Mutating a minibinder against the YedYZ catalytic subunit

Our target is the molybdopterin-dependent catalytic subunit of the DMSO/TMAO reductase YedYZ, from Burkholderiales.

Target sequence: MKAATVLAEPTLSLSGHVPHPRQIDMAEIFQLKRRELGPTQVNCFTGRPVFSAQSYVGVRLIDLLDRSGFSSQPRSELKRCVVIAQGADDYQAIFSWNELYNADAGDGVLVVYERDGELLREPVGPLSLLATADRQLGPRHLRGLREIRVRLL

Starting binder: GKKVDLSKVTPGSREFIKEGIKELKEDIKEAVREGADPEEIRMMRDLYRIAKKFYKKGELSDEEIRLLKKYVRLLPDPGHRALIYTILYYILRA

Here is the predicted structure of the unmutated complex.
Amino acid sequence: MKAATVLAEPTLSLSGHVPHPRQIDMAEIFQLKRRELGPTQVNCFTGRPVFSAQSYVGVRLIDLLDRSGFSSQPRSELKRCVVIAQGADDYQAIFSWNELYNADAGDGVLVVYERDGELLREPVGPLSLLATADRQLGPRHLRGLREIRVRLL
Amino acid sequence: GKKVDLSKVTPGSREFIKEGIKELKEDIKEAVREGADPEEIRMMRDLYRIAKKFYKKGELSDEEIRLLKKYVRLLPDPGHRALIYTILYYILRA
């Protein structure tokens, strides 16, 4: 099985501790509520600049998770859930249910498909992830996002 | 221009484009009946023609691609924008 050819498929895998695991087509993502982000500086954890963009367009991670029924599950289970987004080179970004649904930062966790007016292309695209409320965006900046897994701890 | 092998367009995207074309046709009729902005109607008619061409042939000229990139910024309807993004996603990867 050729990973690069399979990764060219235009779907995002959503699996794990969710009522309705599924593949989410790019067309479905484009239909979700549009979120726009203005000038953005991506730095590594130490503050060293990596790159900047003038704009992004995408959707909230929450809105993608809810396509699987994630947030409808019992609260006692949700409190113990982590959401693992996986991108290029097996890079991962990890979020708790609480961070996403019960903290101001959750609204700023975006899955983006456009940067600076252009659709994202491999290897950065078709999807990237930004946690825009982080003090430094680099550690949870994912390129080539293809998979979101939910784990009940 | 660019051409996409339509067998690489997922069934979900093919269905979305097909339904989007149908809905767009009705949206144009409604816009005309209600006397909407002539430029918005023109953009919707261009999108309708371009989307039908893409759906049938999988190919678009450079000018058609340019128009889609322009219209995704200008058309206010979320469904029209999603239709444009879906087409651009495939054609620009060709």
């Amino acid at each position: 099985m050729k990973a690069a050819t399979v990764l060219a498929e235009p779907t995002l895998s959503l699996s794990g501790h969710v009522p309705h695991p599924r593949q989410i087509d790019m067309a479905e993502i484009f239909q979700l509520k549009r979120r726009e982000l203005g000038p953005t500086q991506v730095n590594c954890f130490t503050g060293r600049p990596v790159f900047s963009a003038q704009s992004y367009v995408g959707v909230r991670l929450i809105d993608l998770l809810d396509r699987s029924g994630f947030s409808s599950q019992p609260r006692s289970e949700l409190k113990r859930c982590v959401v693992i987004a996986q991108g290029a080179d097996d890079y991962q970004a990890i979020f708790s249910w609480n961070e996403l649904y019960n903290a101001d930062a959750g609204d700023g966790v975006l899955v983006v498909y456009e940067r600076d007016g252009e659709l994202l292309r491999e290897p950065v695209g078709p999807l990237s992830l930004l946690a825009t409320a982080d003090r430094q965006l680099g550690p949870r900046h994912l390129r080539g996002l293809r998979e979101i897994r939910v784990r009940l701890l | 221009g660019k051409k996409v092998d339509l067998s690489k367009v997922t069934p979900g995207s093919r269905e979305f484009i097909k339904e989007g074309i149908k809905e767009l046709k009705e949206d144009i009729k409604e816009a005309v009946r209600e006397g909407a902005d002539p430029e918005e109607i023109r953009m919707m008619r261009d999108l309708y023609r371009i989307a039908k061409k893409f759906y049938k042939k999988g190919e678009l000229s450079d000018e058609e691609i340019r128009l889609l990139k322009k219209y995704v910024r200008l058309l206010p309807d979320p469904g029209h924008r999603a239709l444009i993004y879906t087409i651009l996603y495939y054609i620009l990867r060709a």

The structures and binding effects here are all computed estimates, which only experiments could confirm.

1. We begin with Phe16Asn in the binder's first helix, where the phenyl ring rests against the target's Ala27 and Gln31. Predicted binding is sharply reduced, and we keep the starting design as our incumbent. The variant has no reliable placement on the target, probably because a small polar amide cannot replace the ring's broad nonpolar surface.

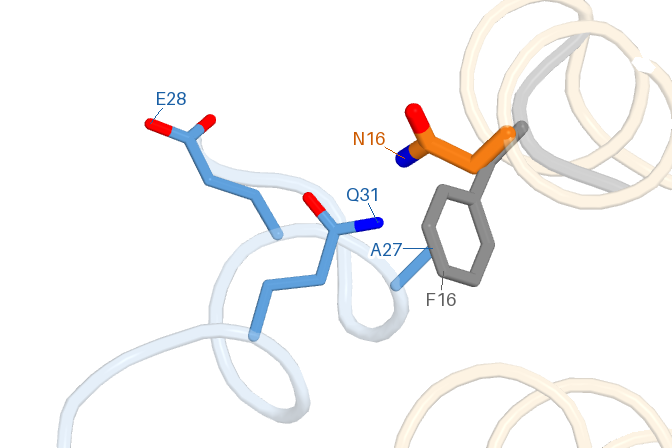
Phe16Asn beside target Ala27, Glu28 and Gln31, with the old side chain gray, the new one orange and target residues blue. Each close-up shows one of several predicted models, with close polar atoms joined by dashes; the text goes by what most predictions agree on, which may be fewer bonds.

2. Next we pair Thr86Ser with Leu92Val in helix 4. Thr86 packs against target Ala27, and the backbone of Leu92 hydrogen-bonds to target Arg121. Predicted binding is essentially unchanged, so the incumbent stays. Ser86 only grazes Ala27 and Phe30, while Val92 keeps the backbone bond and adds packing on Arg121. The binder shifts, losing its hydrogen bonds to target Asp25, so gains and losses may cancel.

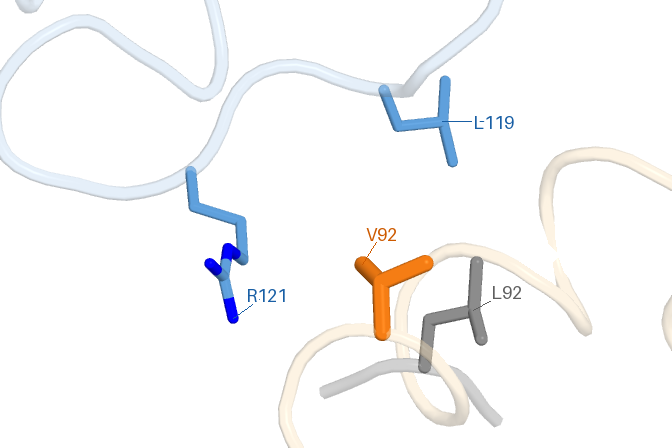
Leu92Val near target Leu119 and Arg121.

3. Now consider Ser13His with Ala82Tyr. Ser13 hydrogen-bonds to target Asp25, and Ala82 sits against target Phe30 and Gln31. The pair is predicted to impair binding severely and is dropped. No convincing complex emerges. Both mutations put rings where small residues meet the target, so crowding is plausible at either site.

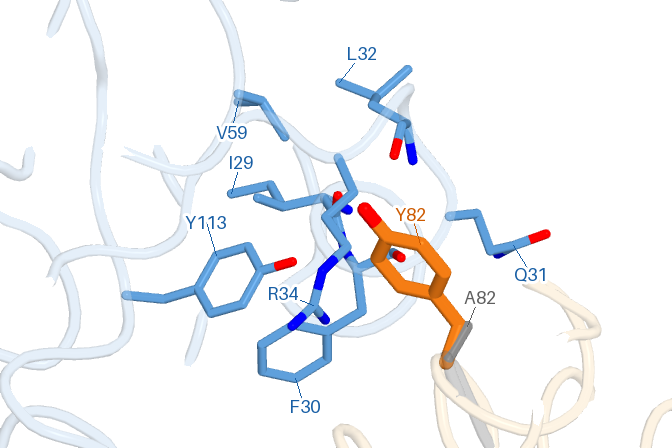
Ala82Tyr laid onto the incumbent's pose, near target Phe30, Gln31, Arg34 and Tyr113.

4. This variant combines Phe16His, at the contact with target Ala27 and Gln31, and Arg93Trp, at a salt bridge to target Glu122. It scores below the incumbent, and we set it aside. His16 retains the packing and hydrogen-bonds to Gln31, while Trp93 lies against the target's Leu7, Ala8 and Arg121. These new contacts apparently do not repay the loss of the charge pair, the phenyl ring, or both.

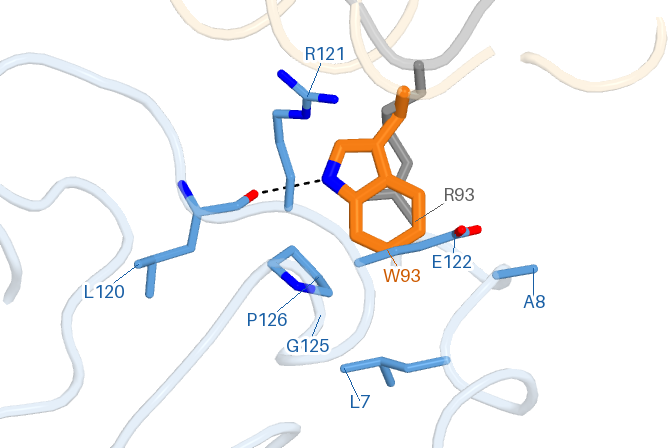
Arg93Trp among target Leu7, Ala8, Arg121 and Glu122.

5. Phe16Thr and Ala82Thr change two residues that lean on the same target helix, the first at Ala27 and Gln31, the second at Phe30 and Gln31. Together they are predicted to weaken binding greatly, and neither is kept. Thr16 touches Ala27 and hydrogen-bonds to Gln31. Thr82 keeps its packing and bonds to the backbone of Phe30, but the binder's Tyr89 loses target Pro10. Extra hydrogen bonds seem a poor exchange for a close nonpolar fit.

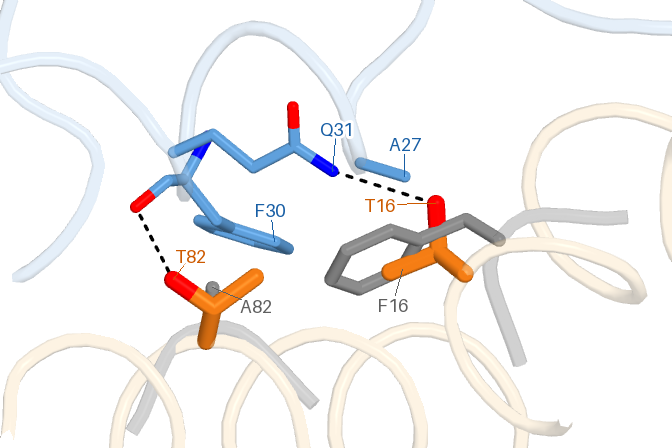
Ala82Thr and Phe16Thr beside target Ala27, Phe30 and Gln31.

6. We turn to Gly20Ala in helix 1 and Asp77Asn in a loop, where neither original residue has a lasting contact with the target. Predicted binding is improved, and this variant becomes the incumbent. The new residues make no steady contact either, so the interface offers no explanation. Alanine may steady the helix better than glycine, or removing a negative charge may help, but we cannot separate the two.

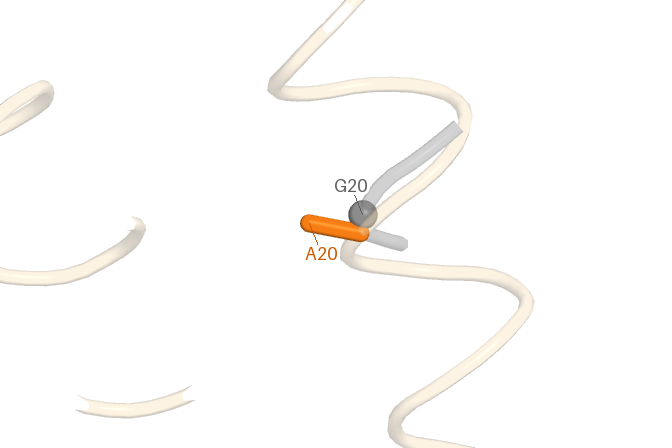
Gly20Ala, with no target residue close enough to be drawn.

7. On that background come Thr10Ser and Pro11Lys. Thr10, in the loop before helix 1, hydrogen-bonds to target Asp25, while Pro11 has no steady partner. The variant scores above the incumbent, and both mutations are carried forward. Ser10 keeps the hydrogen bond and packs against the target's Pro10, and Lys11 stays free of the target. The binder's Arg73 also no longer sits near target Arg34. A better-seated loop or less charge repulsion could explain the gain.

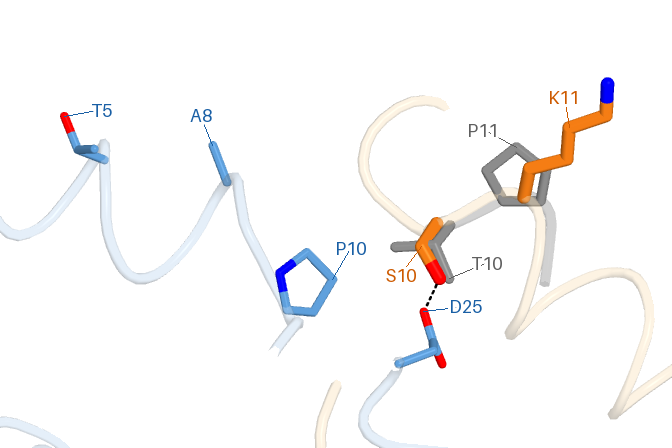
Thr10Ser and Pro11Lys near target Thr5, Ala8, Pro10 and Asp25.

8. Ser10Thr restores the original residue beside target Pro10 and Asp25, and Thr86Asp accompanies it at the contact with target Ala27. Predicted binding is greatly reduced, leaving the incumbent in place. The binder finds no dependable pose. Since earlier designs docked with Thr10, suspicion falls on Asp86, whose charge would be costly to bury against a methyl group.

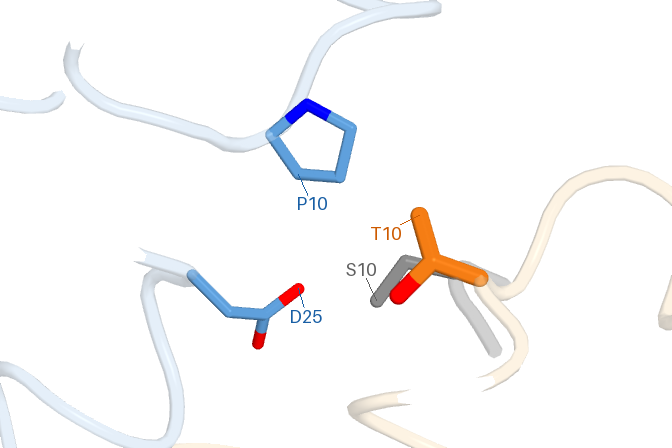
Ser10Thr laid onto the incumbent's pose, beside target Pro10 and Asp25.

9. Here we make Tyr85Phe and Arg93Ile. Tyr85 packs against the target's Phe30, Tyr113, Glu114 and Leu119, and hydrogen-bonds to Arg34 and Glu114. Arg93 pairs with target Glu122 and bonds to the backbone of Leu120. The variant scores far below the incumbent and is discarded. Phe85 preserves the packing and Ile93 touches Leu119 and Arg121, but those polar links are gone, and binder Arg73 is again near target Arg34. Packing alone probably cannot satisfy this charged part of the surface.

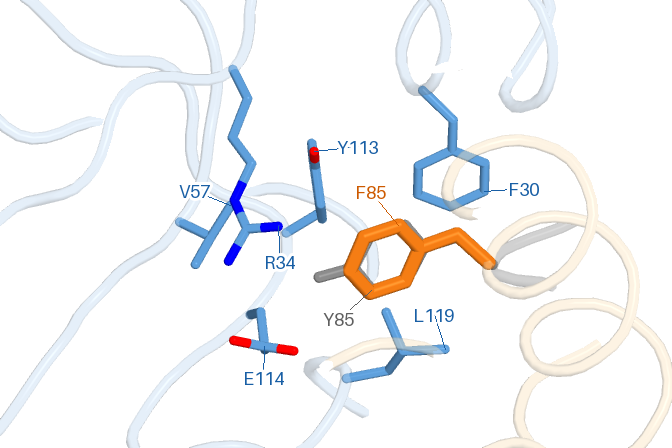
Tyr85Phe among target Phe30, Arg34, Tyr113, Glu114 and Leu119.

10. Ser13Glu, by itself, replaces a hydroxyl that hydrogen-bonds to target Asp25. It is predicted to weaken binding drastically, so Ser13 stays. No trustworthy pose is found. Glutamate is longer, cannot ordinarily donate that hydrogen bond, and brings one negative charge toward another, any of which could contribute.

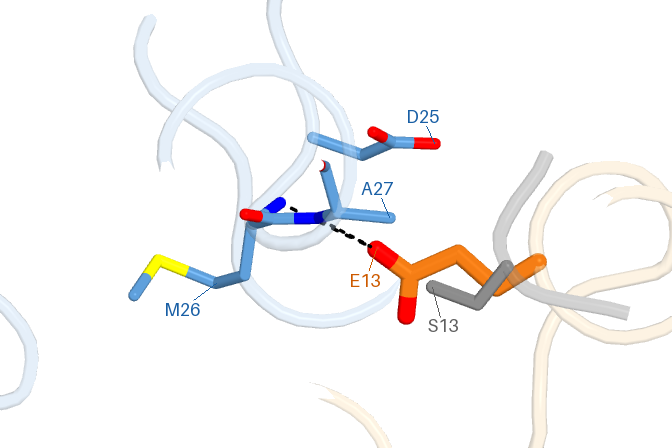
Ser13Glu beside target Asp25, Met26 and Ala27.

11. Ala31Lys changes a residue in the binder's first helix that has no persistent contact with the target. This mutation is predicted to improve binding, giving us a new incumbent. Lys31 forms no lasting contact either. Long-range attraction to the target's acidic residues or an effect on the binder's own fold is possible, but the contacts cannot tell us.

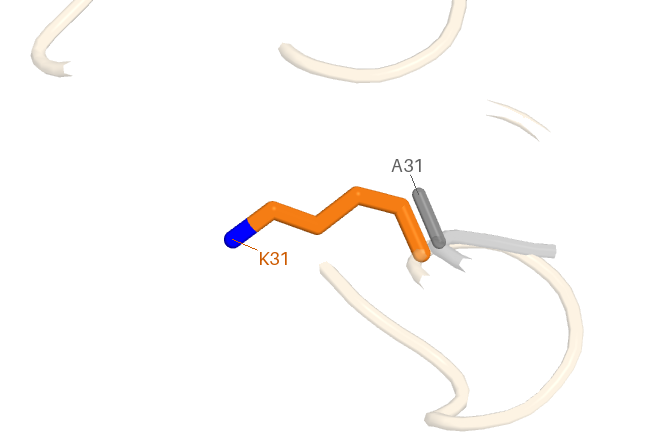
Ala31Lys, with no target residue near enough to show.

12. We now combine Phe16Asp with Tyr90Gln, replacing rings that rest on target Ala27 and Gln31 and on target Pro10, respectively. Predicted binding is heavily reduced, and we retain the incumbent. Asp16 lies near the like-charged Asp25, and Gln90 merely brushes target Glu9. The binder's Ser10 and Ser13 leave Asp25 and meet Glu9 instead, while Thr86 loses Ala27. Repulsion and lost ring packing probably unseat this end of the interface.

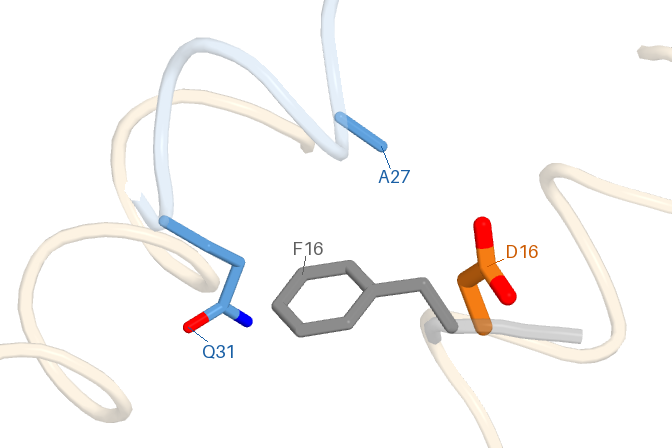
Phe16Asp beside target Ala27 and Gln31.

13. Ala82His and Arg93Tyr alter the small residue against target Phe30 and Gln31 and the salt bridge to target Glu122. This combination scores well below the incumbent and goes no further. The complex cannot be modelled with confidence. A design with tryptophan at 93 still docked, so crowding by His82 is the likelier cause, though the missing charge may add to it.

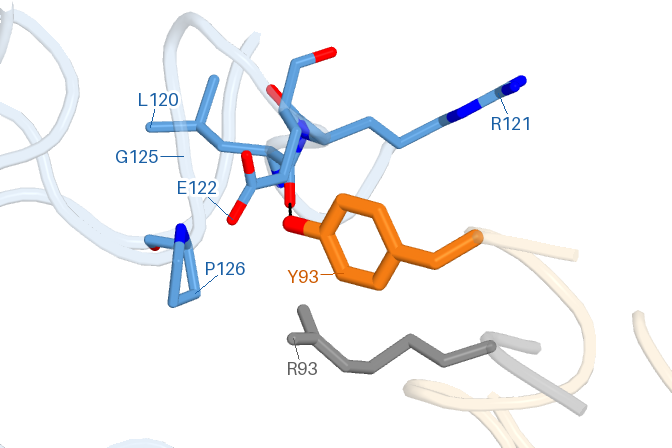
Arg93Tyr near target Leu120, Arg121, Glu122 and Pro126.

14. Next are Gly12Glu and Tyr89Met. Gly12 just skims target Asp25, whereas Tyr89 nestles among the target's Pro10, Met26, Phe30 and Pro126. The pair is predicted to impair binding severely, and the incumbent stands. Again there is no reliable pose. Glu12 could repel Asp25, and flexible methionine may fill the hydrophobic patch less well than a flat ring.

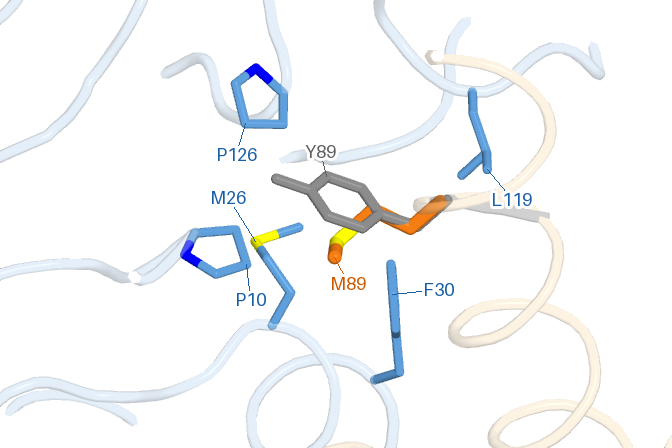
Tyr89Met laid onto the incumbent's pose, among target Pro10, Met26, Phe30, Leu119 and Pro126.

15. We revisit Phe16His, this time alone, at the contact with target Ala27 and Gln31. Predicted binding is sharply reduced, so phenylalanine remains. His16 touches Ala27 and hydrogen-bonds to Gln31, but no longer packs on it. Both binder serines, at 10 and 13, lose their bonds to Asp25, and Tyr90 loses target Pro10. This suggests that the larger, nonpolar ring helps hold neighboring contacts in place.

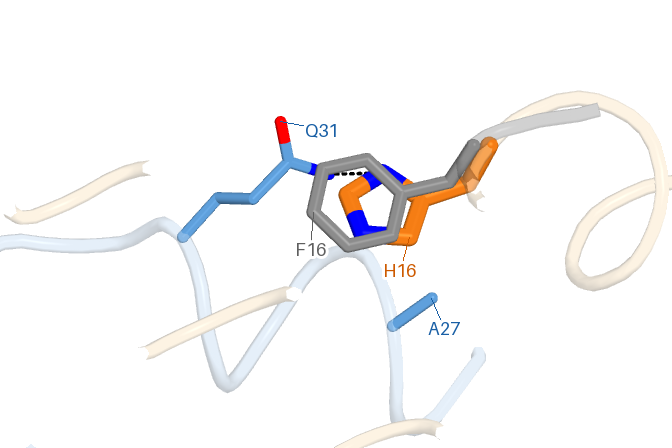
Phe16His beside target Ala27 and Gln31.

16. Ser13Gln and Phe16Met replace the hydrogen bond donor to target Asp25 and the ring on target Ala27 and Gln31. The variant scores far below the incumbent and is not kept. It has no well-defined placement. Glutamine can donate a hydrogen bond but may be too long, and methionine is nonpolar but lacks a flat face; either could be responsible.

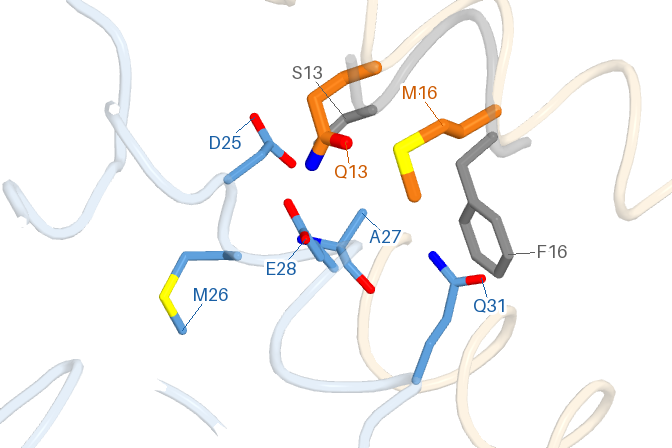
Ser13Gln and Phe16Met laid onto the incumbent's pose, near target Asp25, Ala27 and Gln31.

17. Arg33Lys exchanges a helix 1 residue that has no steady partner on the target. Predicted binding is about the same, and we stay with the incumbent. Lys33 also makes no steady contact, and with the charge conserved there seems little for the target to sense.

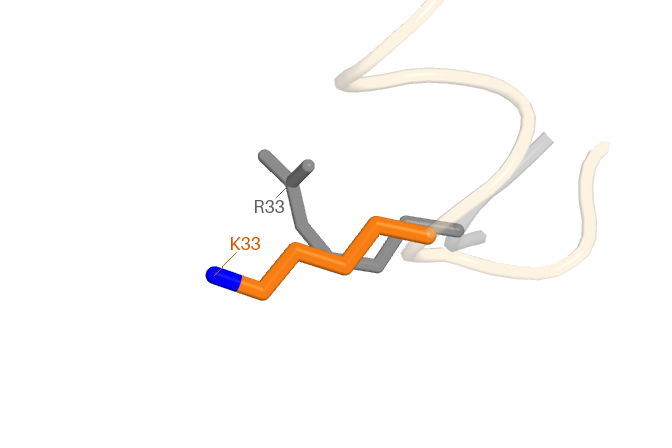
Arg33Lys, with no target residue close enough to appear.

18. We make Lys11Glu, at a position without lasting target contact, together with Ala82Leu, against target Phe30 and Gln31. These mutations are predicted to weaken binding greatly, and neither is adopted. No credible pose results. Leucine may be too bulky, consistent with the other enlargements at 82, although the charge reversal near the binder's contacts with target Asp25 could also matter.

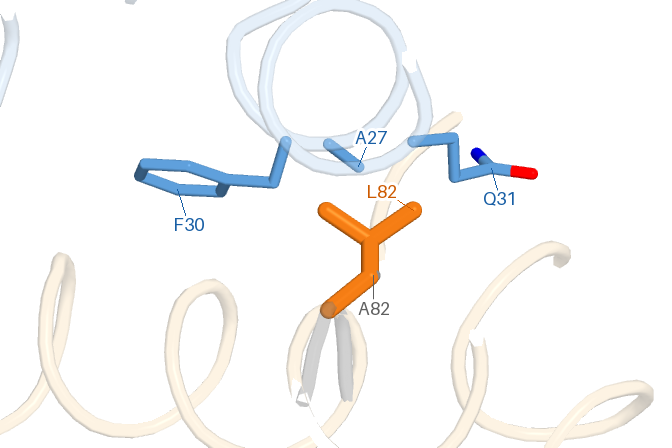
Ala82Leu laid onto the incumbent's pose, beside target Ala27, Phe30 and Gln31.

Our best design is therefore the incumbent from variant 11, carrying Thr10Ser, Pro11Lys, Gly20Ala, Ala31Lys and Asp77Asn. Its predicted binding is greatly improved over the start, and its interface is modelled with confidence.

Final binder: GKKVDLSKVSKGSREFIKEAIKELKEDIKEKVREGADPEEIRMMRDLYRIAKKFYKKGELSDEEIRLLKKYVRLLPNPGHRALIYTILYYILRA

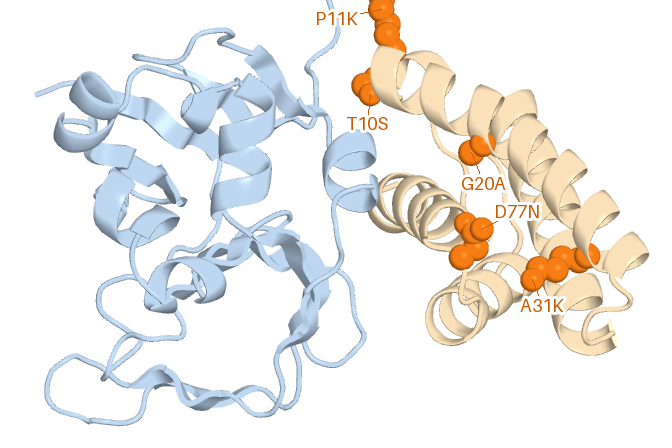
The whole final complex, with the target pale blue, the binder pale orange and side chains that differ from the start as orange spheres.

So what does this target want? Around its Asp25, the predictions favor short hydroxyl side chains, with serine at binder positions 10 and 13. On the helix carrying Ala27, Phe30 and Gln31, they favor phenylalanine at 16, alanine at 82 and a small, uncharged residue at 86. Tyrosines at 89 and 90 cover the nonpolar surface around target Pro10. Tyr85 supplies both a ring for Phe30, Tyr113 and Leu119 and a hydroxyl for Arg34 and Glu114. Arg93 pairs with Glu122, while position 92 binds Arg121 through its backbone and appears to accept leucine or valine.

The predictions argue against acidic residues near target Asp25 and Ala27, bulk at binder positions 13 and 82, and trading the Phe16 ring or the polar links of Tyr85 and Arg93 for other contacts. Among these interface positions, only 13 and 16 were mutated alone, so the other preferences are less certain. The computed gains come from keeping this core intact while adjusting its edge and residues that make no steady contact with the target.